# Designing a minibinder against the molecular chaperone Tir from Chlamydiia

Target sequence: MIPLAQFCKQLSLDLGLEEPLKEETPGVFNLAVEEDMIIKISTVGEGVSFYAFLCECPKENVELFLTDIMDANLYGYITRNAVLGLSEDGNQLTLSHTIDYNIDYKTFNELLQDFYNVAIFWREQTLNNLNVNRQ

Starting binder: NPFDKEIFEFRFRNKNTGDEKSGEITLSSFGIQLRLYSDNGPIDDDDRKQAIKIYLEFIDYVKSLQ

Modelled complex:
């Protein structure tokens, strides 16, 4: 099992956070990032999961949008093996990535950076798509 | 989270090739995730349309429980 509390302490130092990340519940930490996104970092088995709400889903061209998400999940290199999904009410785009094996801090940090980059990319693509469709 | 991880497998026939295709919808604390399997031939537009229809129907069902 990874020492997630130790990893989050080191991450807090590396990011220069004014206050270290707190354990919200056993095995769960929330990392606030720019644009009001929160990445939930949780222990899962021997490893870790990342989860984020990205943005509201488009209300127009929903089938085309969902097709793009399904294709991205099918070709995992586009999401760097993270998975795009919808909230239970179908209104919000989500991203998750589960690493079910033990990793060191360097790998944890790299995977988290990848997750953040994928999250920002898909959020921006989705928001840009909404703006184009409205014009 | 009111839901444990639930996996809902589905199958359909591709109208262009006649091949049987399959996938899964996962309901969990991560929301509702769709995965279409590509191990039984390439994925074409008919596969995409059928999978998305199933996904939308499932989402509507989950919303009706709320």
């Amino acid at each position: 099992m990874i020492p997630l509390a130790q990893f989050c302490k080191q991450l807090s130092l590396d990011l220069g956070l004014e206050e270290p990340l707190k354990e919200e519940t056993p095995g769960v930490f929330n990392l606030a990032v720019e644009e009001d996104m929160i990445i939930k970092i949780s222990t899962v088995g021997e490893g870790v999961s990342f989860y984020a709400f990205l943005c509201e889903c488009p209300k127009e061209n929903v089938e085309l949008f969902l097709t793009d998400i399904m294709d991205a999940n099918l070709y995992g290199y586009i999401t760097r093996n993270a998975v795009l999904g919808l909230s239970e009410d179908g209104n919000q785009l989500t991203l998750s990535h589960t690493i079910d094996y033990n990793i060191d801090y360097k790998t944890f940090n790299e995977l988290l950076q990848d997750f953040y980059n994928v999250a920002i990319f898909w959020r921006e693509q989705t928001l840009n798509n909404l703006n184009v469709n409205r014009q | 989270n009111p839901f444990d991880k639930e996996i809902f497998e589905f199958r359909f026939r591709n109208k262009n090739t006649g091949d049987e295709k399959s996938g899964e919808i996962t309901l969990s604390s991560f929301g509702i995730q769709l995965r279409l399997y590509s191990d039984n031939g390439p994925i074409d537009d008919d596969d995409r349309k059928q999978a998305i229809k199933i996904y939308l129907e499932f989402i509507d069902y989950v919303k009706s429980l709320q």

Every structure and outcome here was a computer model's prediction about the interface, and none was measured at the bench.

1. The first mutant changed the binder's Leu36 to Ile and Ile52 to Tyr. Leu36, on the third strand, lay against the target's Met70, while Ile52, on the helix, touched the target's Glu63, Leu66, Thr67 and Met70. The pair was far inferior by the score, and the starting design remained the current lead. No reliable bound arrangement emerged. Tyrosine may have been too bulky, but the two changes could not be separated.

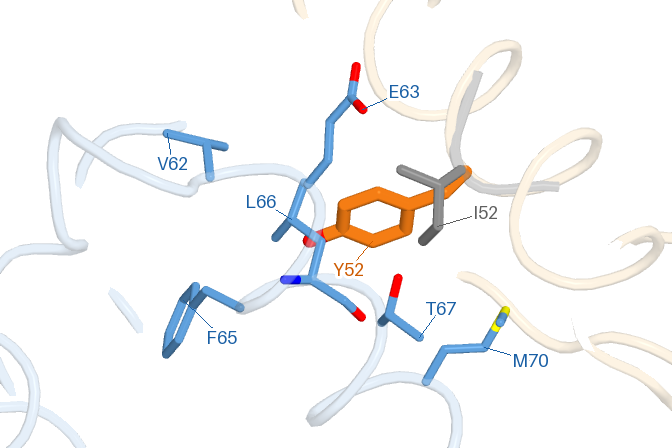
Ile52 to Tyr, laid onto the earlier pose near target Glu63, Leu66, Thr67 and Met70, with the old side chain gray, the new one orange and target residues blue. Here and below, any dashes link polar atoms that lie close in one sampled model; the description keeps to bonds found in a majority of the models.

2. Next, Leu34, another third-strand residue resting on the target's Met70, was changed to Asp. The score was essentially unchanged, and the change was not kept. Aspartate only grazed the target's Ile69, Met70 and Asn73, while the binder's Ala51 took up contact with Met70 and its Lys63 hydrogen-bonded to the target's Asn91. Either leucine had contributed little or these adjustments compensated.

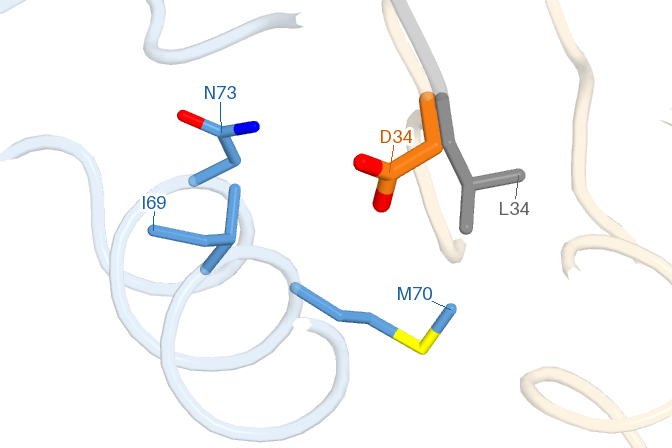
Leu34 to Asp, with target Ile69, Met70 and Asn73.

3. Changing Ile52 to Val removed one carbon from the side chain that met the target's Glu63, Leu66, Thr67 and Met70. This was predicted to destabilize the complex and was dropped. Valine held the first three contacts but no longer reached Met70, which suggested that the lost hydrophobic packing mattered in this design.

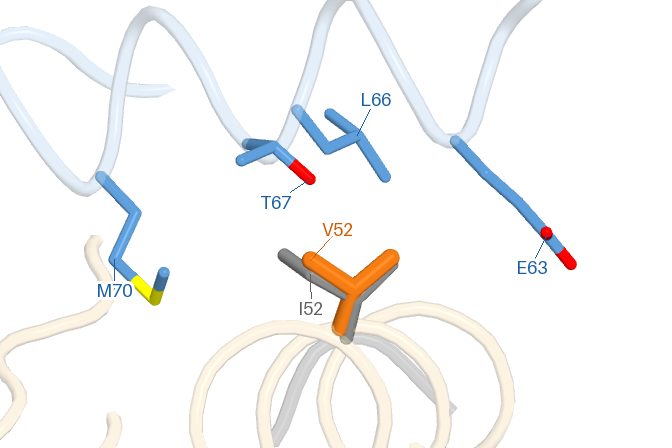
Ile52 to Val, with target Glu63, Leu66, Thr67 and Met70.

4. Two neighbors in a binder loop changed together, Phe30 to Met and Gly31 to Trp. Phe30 had rested on the target's Tyr51 and Ser96, and Gly31 had skimmed its Leu86, Ser87 and Glu88. By the score, the mutant was far inferior to the current lead. The model could not place it with confidence. Losing the ring, or crowding a tight loop with tryptophan, could each have been responsible.

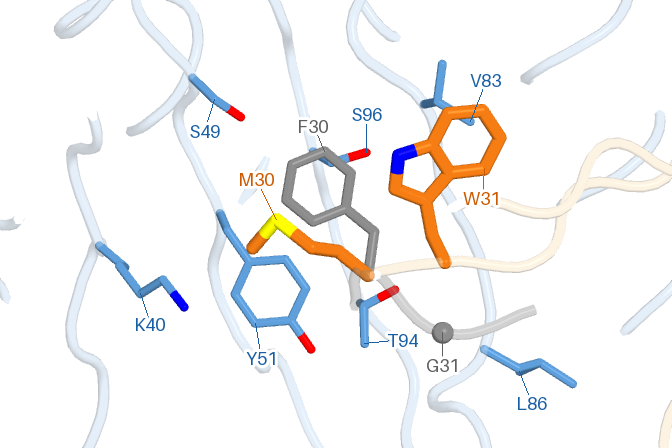
Phe30 to Met and Gly31 to Trp, with target residues including Tyr51, Val83, Leu86 and Ser96.

5. Phe30 to Leu, on its own, replaced the ring lying against the target's Tyr51 and Ser96. The prediction was a severe destabilization of the complex, and phenylalanine stayed. Again there was no dependable docking. Since leucine is also hydrophobic, this patch of the target's sheet seemed to prefer a flat ring to a branched chain.

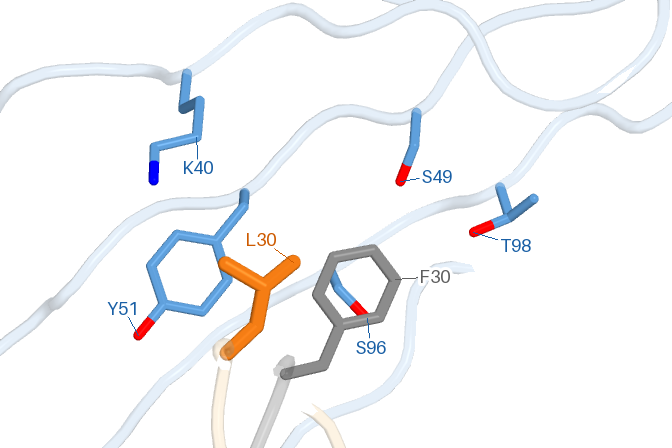
Phe30 to Leu, with target Ser49, Tyr51, Ser96 and Thr98.

6. On the binder's helix, Arg48 was changed to Lys. Arginine had lain across the target's Thr67, Met70 and Asp71, forming a salt bridge with the last. The mutant was inferior by the score and was set aside. Lysine preserved the salt bridge but packed only against Met70. Charge alone was apparently not enough, and arginine's broad, flat tip probably covered the target helix better.

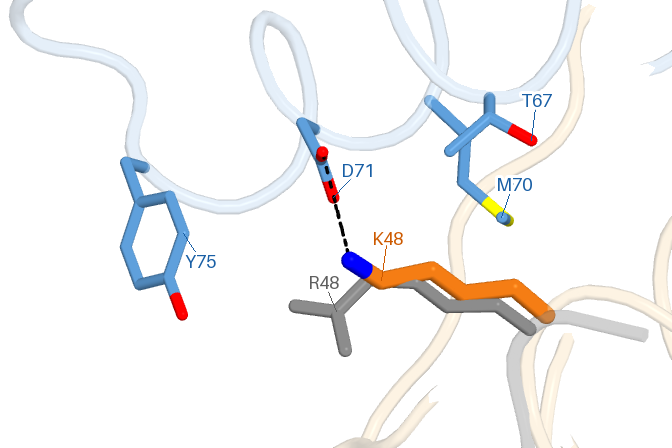
Arg48 to Lys, with target Thr67, Met70, Asp71 and Tyr75.

7. This mutant combined Phe30 to Leu with Tyr37 to Asp. Phe30 touched the target's Tyr51 and Ser96, whereas Tyr37, on the third strand, had no consistent partner on the target. The combination was far inferior by the score and was discarded. It gave no trustworthy placement. Leu30 alone had done the same, so the most to be said of Asp37 was that it offered no rescue.

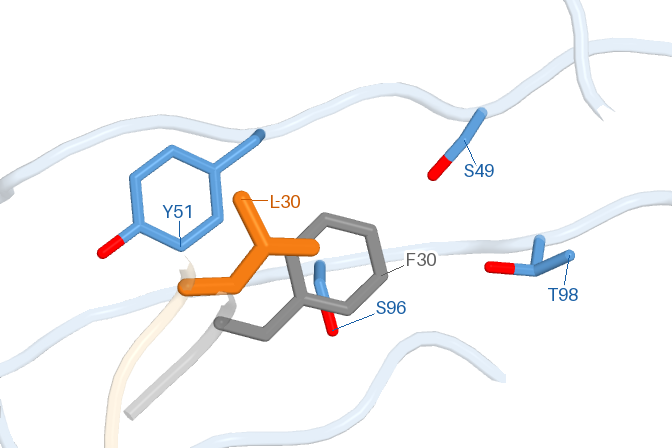
Phe30 to Leu, with target Ser49, Tyr51, Ser96 and Thr98.

8. Phe30 to His put a different side chain against the target's Tyr51 and Ser96. It was predicted to stabilize the complex, and this mutant became the current lead. Histidine kept both contacts and added a hydrogen bond to Ser96, while the binder's Gln33 gave up its own bond to that serine. The binder's Gln66 also bonded to the target's Glu88. A flat but polar ring plausibly suited a site offering both an aromatic neighbor and a hydroxyl.

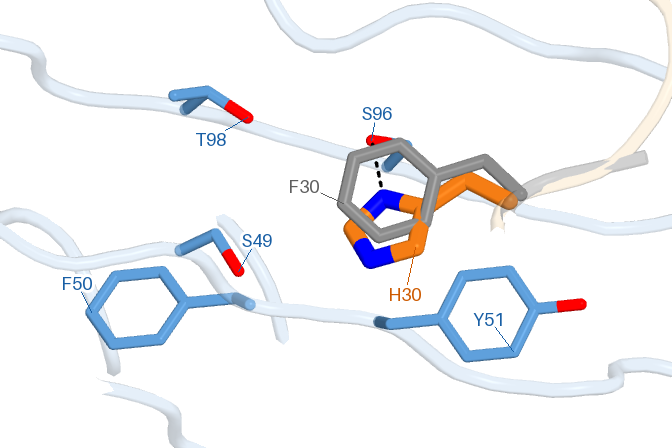
Phe30 to His, with target Ser49, Tyr51, Ser96 and Thr98.

9. Then came His30 to Leu together with Ile52 to Val. His30 touched the target's Tyr51 and bonded to Ser96; Ile52 now contacted its Glu63, Leu66 and Met70. The score rated the pair inferior, so the current lead stood. This time a leucine mutant did dock, with Leu30 against Tyr51 and Ser96, and Gln33 resumed the hydrogen bond that leucine could not make. Val52 kept all of isoleucine's partners and added Thr67. Losing histidine was a likely cost, though both changes had fared poorly alone.

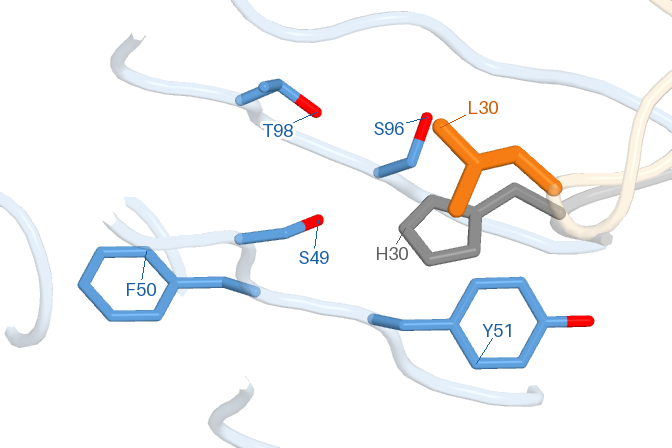
His30 to Leu, with target Ser49, Tyr51, Ser96 and Thr98.

10. Near the binder's amino terminus, Phe3, a loop residue touching the target's Val44, was changed to Asp. The predicted stability of the complex hardly moved, and the change was not adopted. Aspartate still touched Val44. That such different side chains served equally suggested an undemanding, peripheral contact.

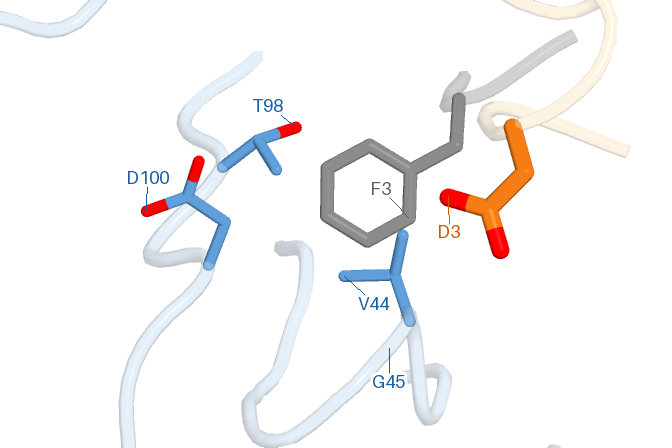
Phe3 to Asp, with target Val44, Gly45, Thr98 and Asp100.

11. Lys49 to Arg altered a helix residue that made no lasting contact with the target. By the score it was level with the current lead, which was retained. Arginine found no partner either, so exchanging one positive charge for another probably left the interface undisturbed.

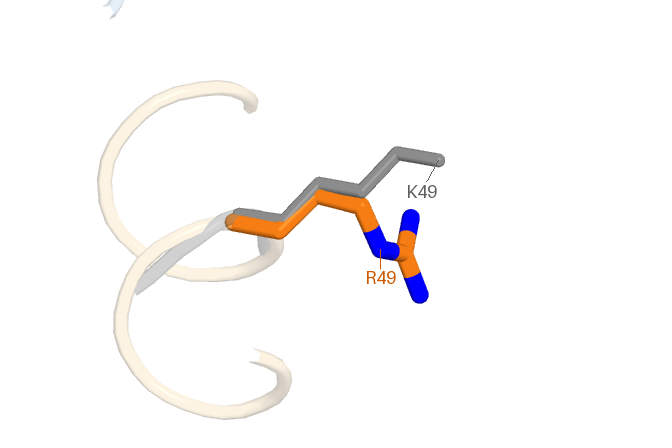
Lys49 to Arg, with no target residue near enough to be drawn.

12. Farther along the helix, Tyr55, which leaned on the target's Leu66 and Leu86, was changed to Gln. The score was about the same, and tyrosine stayed. Glutamine merely brushed the two leucines, while the binder's Leu56 regained contact with the target's Glu63. Despite its hydrophobic surroundings, the ring appeared dispensable.

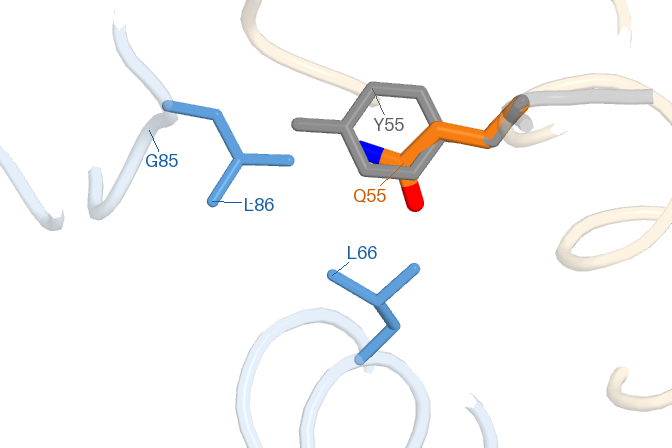
Tyr55 to Gln, with target Leu66, Gly85 and Leu86.

13. Leu34 to Phe enlarged a strand residue that touched the target's Met70 and made a backbone hydrogen bond to its Asn73. This mutant was superior by the score and took over as the current lead. Phenylalanine traded those contacts for one with the target's Leu86, and the binder's Ile59 settled against Leu66 and Leu86, although Leu36 left Met70. The ring probably filled hydrophobic space that neither leucine nor aspartate had used well, which would explain why those two had tied.

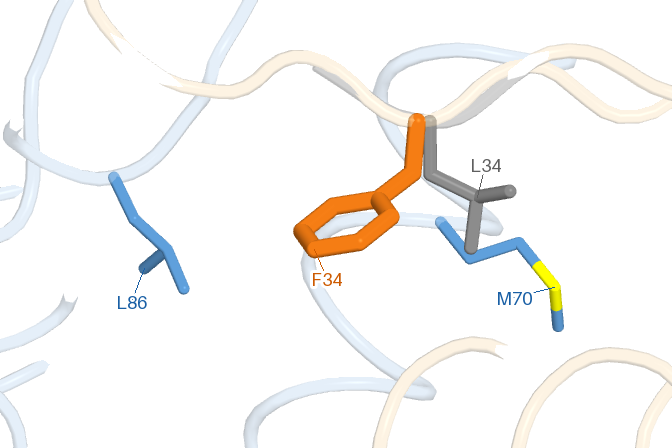
Leu34 to Phe, with target Met70 and Leu86.

14. The next mutant paired Phe3 to Tyr with Arg48 to Gln. In the current lead, Phe3 touched the target's Val44, Thr98 and Asp100, while Arg48 lay on Met70, formed its salt bridge with Asp71 and hydrogen-bonded to Tyr75. The pair was predicted neither to stabilize nor to destabilize the complex appreciably, and was not kept. Tyr3 retained Val44 and Thr98; Gln48 retained Met70 and hydrogen-bonded to Asp71. The salt bridge thus seemed replaceable here, although Tyr3 might have masked a loss.

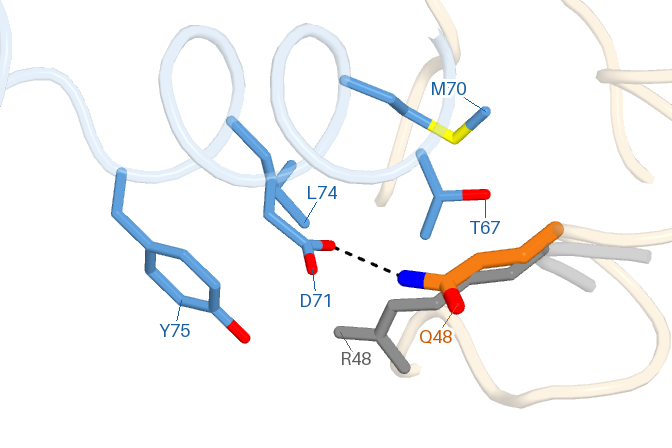
Arg48 to Gln, with target Thr67, Met70, Asp71, Leu74 and Tyr75.

15. Ile52 to Tyr was now tested alone, at the helix position facing the target's Glu63, Leu66 and Met70. It was predicted to destabilize the complex greatly and was rejected. No convincing bound structure was found. Tyrosine alone could therefore account for the first mutant's result, most likely because the two helices lay too close to admit its ring.

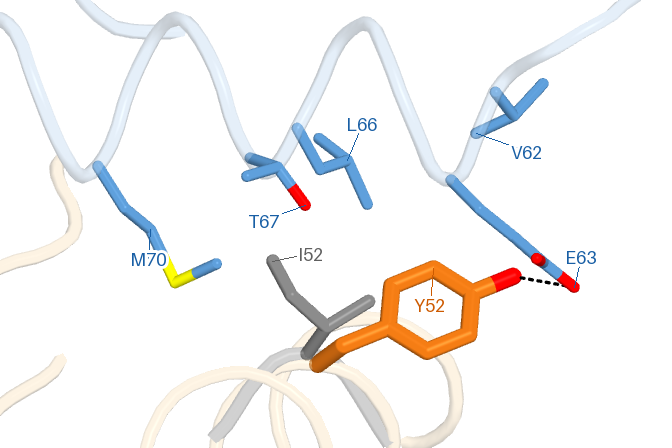
Ile52 to Tyr, with target Val62, Glu63, Leu66, Thr67 and Met70.

16. Arg48 to His replaced the side chain that engaged the target's Met70, Asp71 and Tyr75. The result was inferior by the score, and arginine remained. Histidine touched Thr67 and hydrogen-bonded to Asp71, but lost Met70, Tyr75 and the salt bridge. The binder's Lys63 also let go of the target's Gly90 and Asn91. A short, stiff side chain perhaps could not span this surface as arginine had.

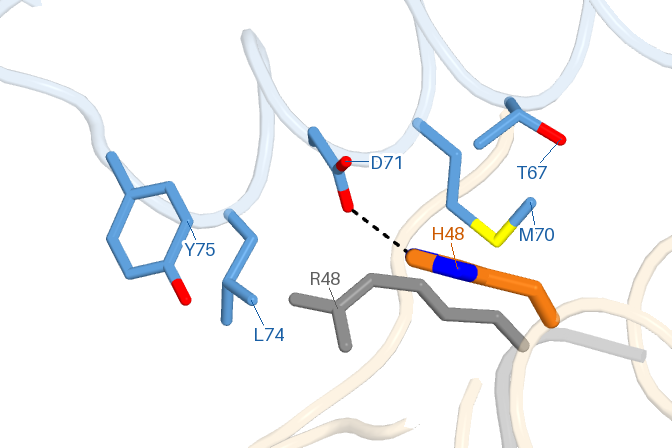
Arg48 to His, with target Thr67, Met70, Asp71, Leu74 and Tyr75.

17. In the loop before the binder's helix, Ile43, which touched the target's Leu74, was changed to Val. The score showed no real difference, and the current lead was unchanged. Valine still reached Leu74, and the binder's Leu36 returned to Met70. Isoleucine's extra carbon apparently added little.

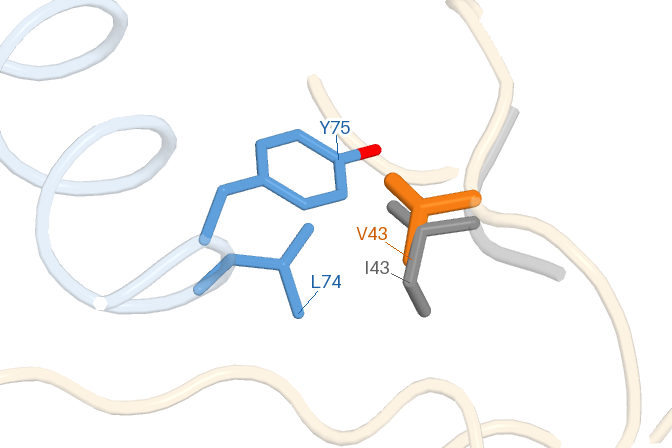
Ile43 to Val, with target Leu74 and Tyr75.

18. Arg35 to Met was combined with Ile52 to Val. Arg35, on the third strand, had no regular contact with the target, and Ile52 touched its Glu63, Leu66 and Met70. Together they were predicted to stabilize the complex, and both were carried into the new current lead. Met35 only grazed the target's Asn73 and Val83, Val52 exchanged Met70 for Thr67, and Leu36 packed against Met70. These contacts did not readily explain the gain. Valine had been unfavorable earlier, so Met35 may have helped, or valine may have fitted better once His30 and Phe34 were both present.

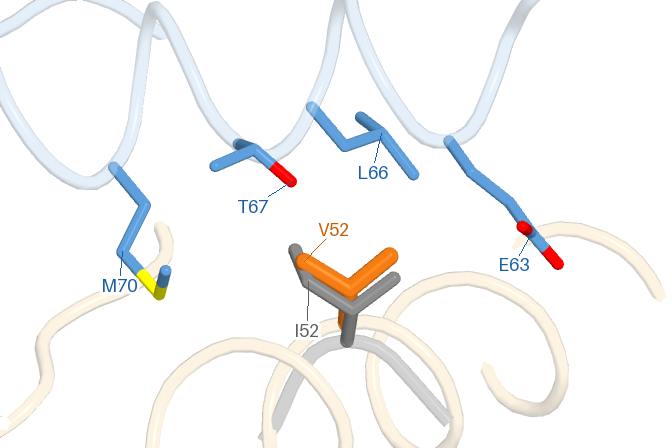
Ile52 to Val, with target Glu63, Leu66, Thr67 and Met70.

19. Arg48 to Tyr exchanged the residue that covered the target's Thr67, Met70 and Asp71 and formed the salt bridge. By the score this mutant was inferior, and it was not kept. Tyrosine preserved all three contacts but offered Asp71 only a hydrogen bond. The missing charge may have mattered, though the glutamine mutant had managed without it, so the ring's rigidity may also have counted.

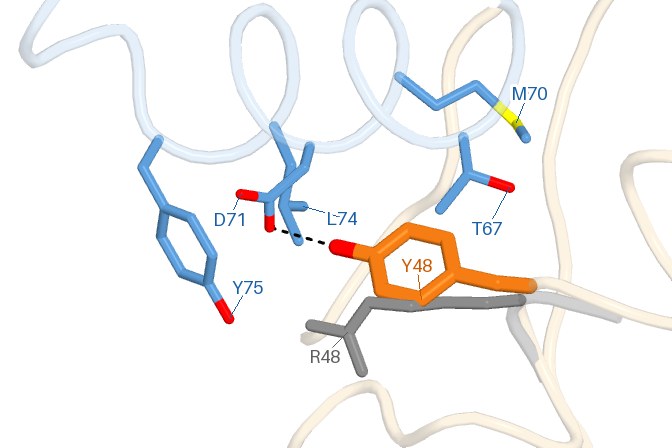
Arg48 to Tyr, with target Thr67, Met70, Asp71, Leu74 and Tyr75.

The best design overall was mutant 18, which carried Phe30 to His, Leu34 to Phe, Arg35 to Met and Ile52 to Val. It was far superior to the starting binder by the score, and its interface was predicted with confidence.

Final binder: NPFDKEIFEFRFRNKNTGDEKSGEITLSSHGIQFMLYSDNGPIDDDDRKQAVKIYLEFIDYVKSLQ

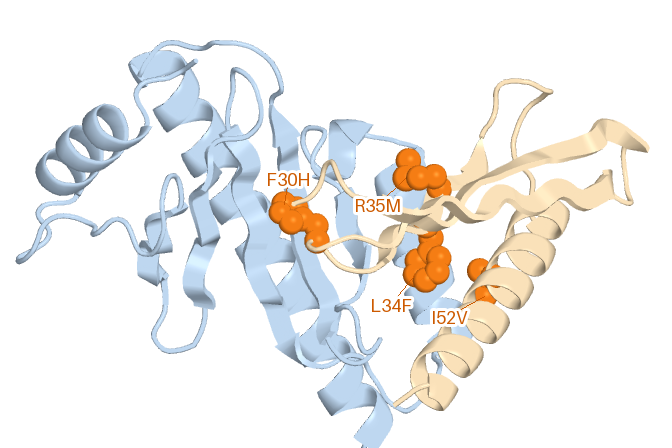
The whole final complex, with the target pale blue, the binder pale orange and the side chains that differ from the start as orange spheres.

On the target's sheet, the predictions favored a flat ring at binder position 30 against Tyr51, with histidine best, probably because it also bonded to Ser96. They favored phenylalanine at position 34 against the target's Leu86, which also paired with the backbone of the binder's Ile32 and touched its Ile59.

Along the target's helix, they favored a compact aliphatic residue at binder position 52, facing Glu63, Leu66 and Thr67, with valine coming out ahead only in the later design and alongside Met35. At position 48 they favored arginine, which combined packing over Met70 with a salt bridge to Asp71; only glutamine, accompanied by Tyr3, matched it. Binder positions 3, 43, 49 and 55 tolerated the changes tried. The choices to avoid, by these predictions, were leucine at 30, the Met30 and Trp31 pair, tyrosine at 52, and lysine, histidine or tyrosine at 48.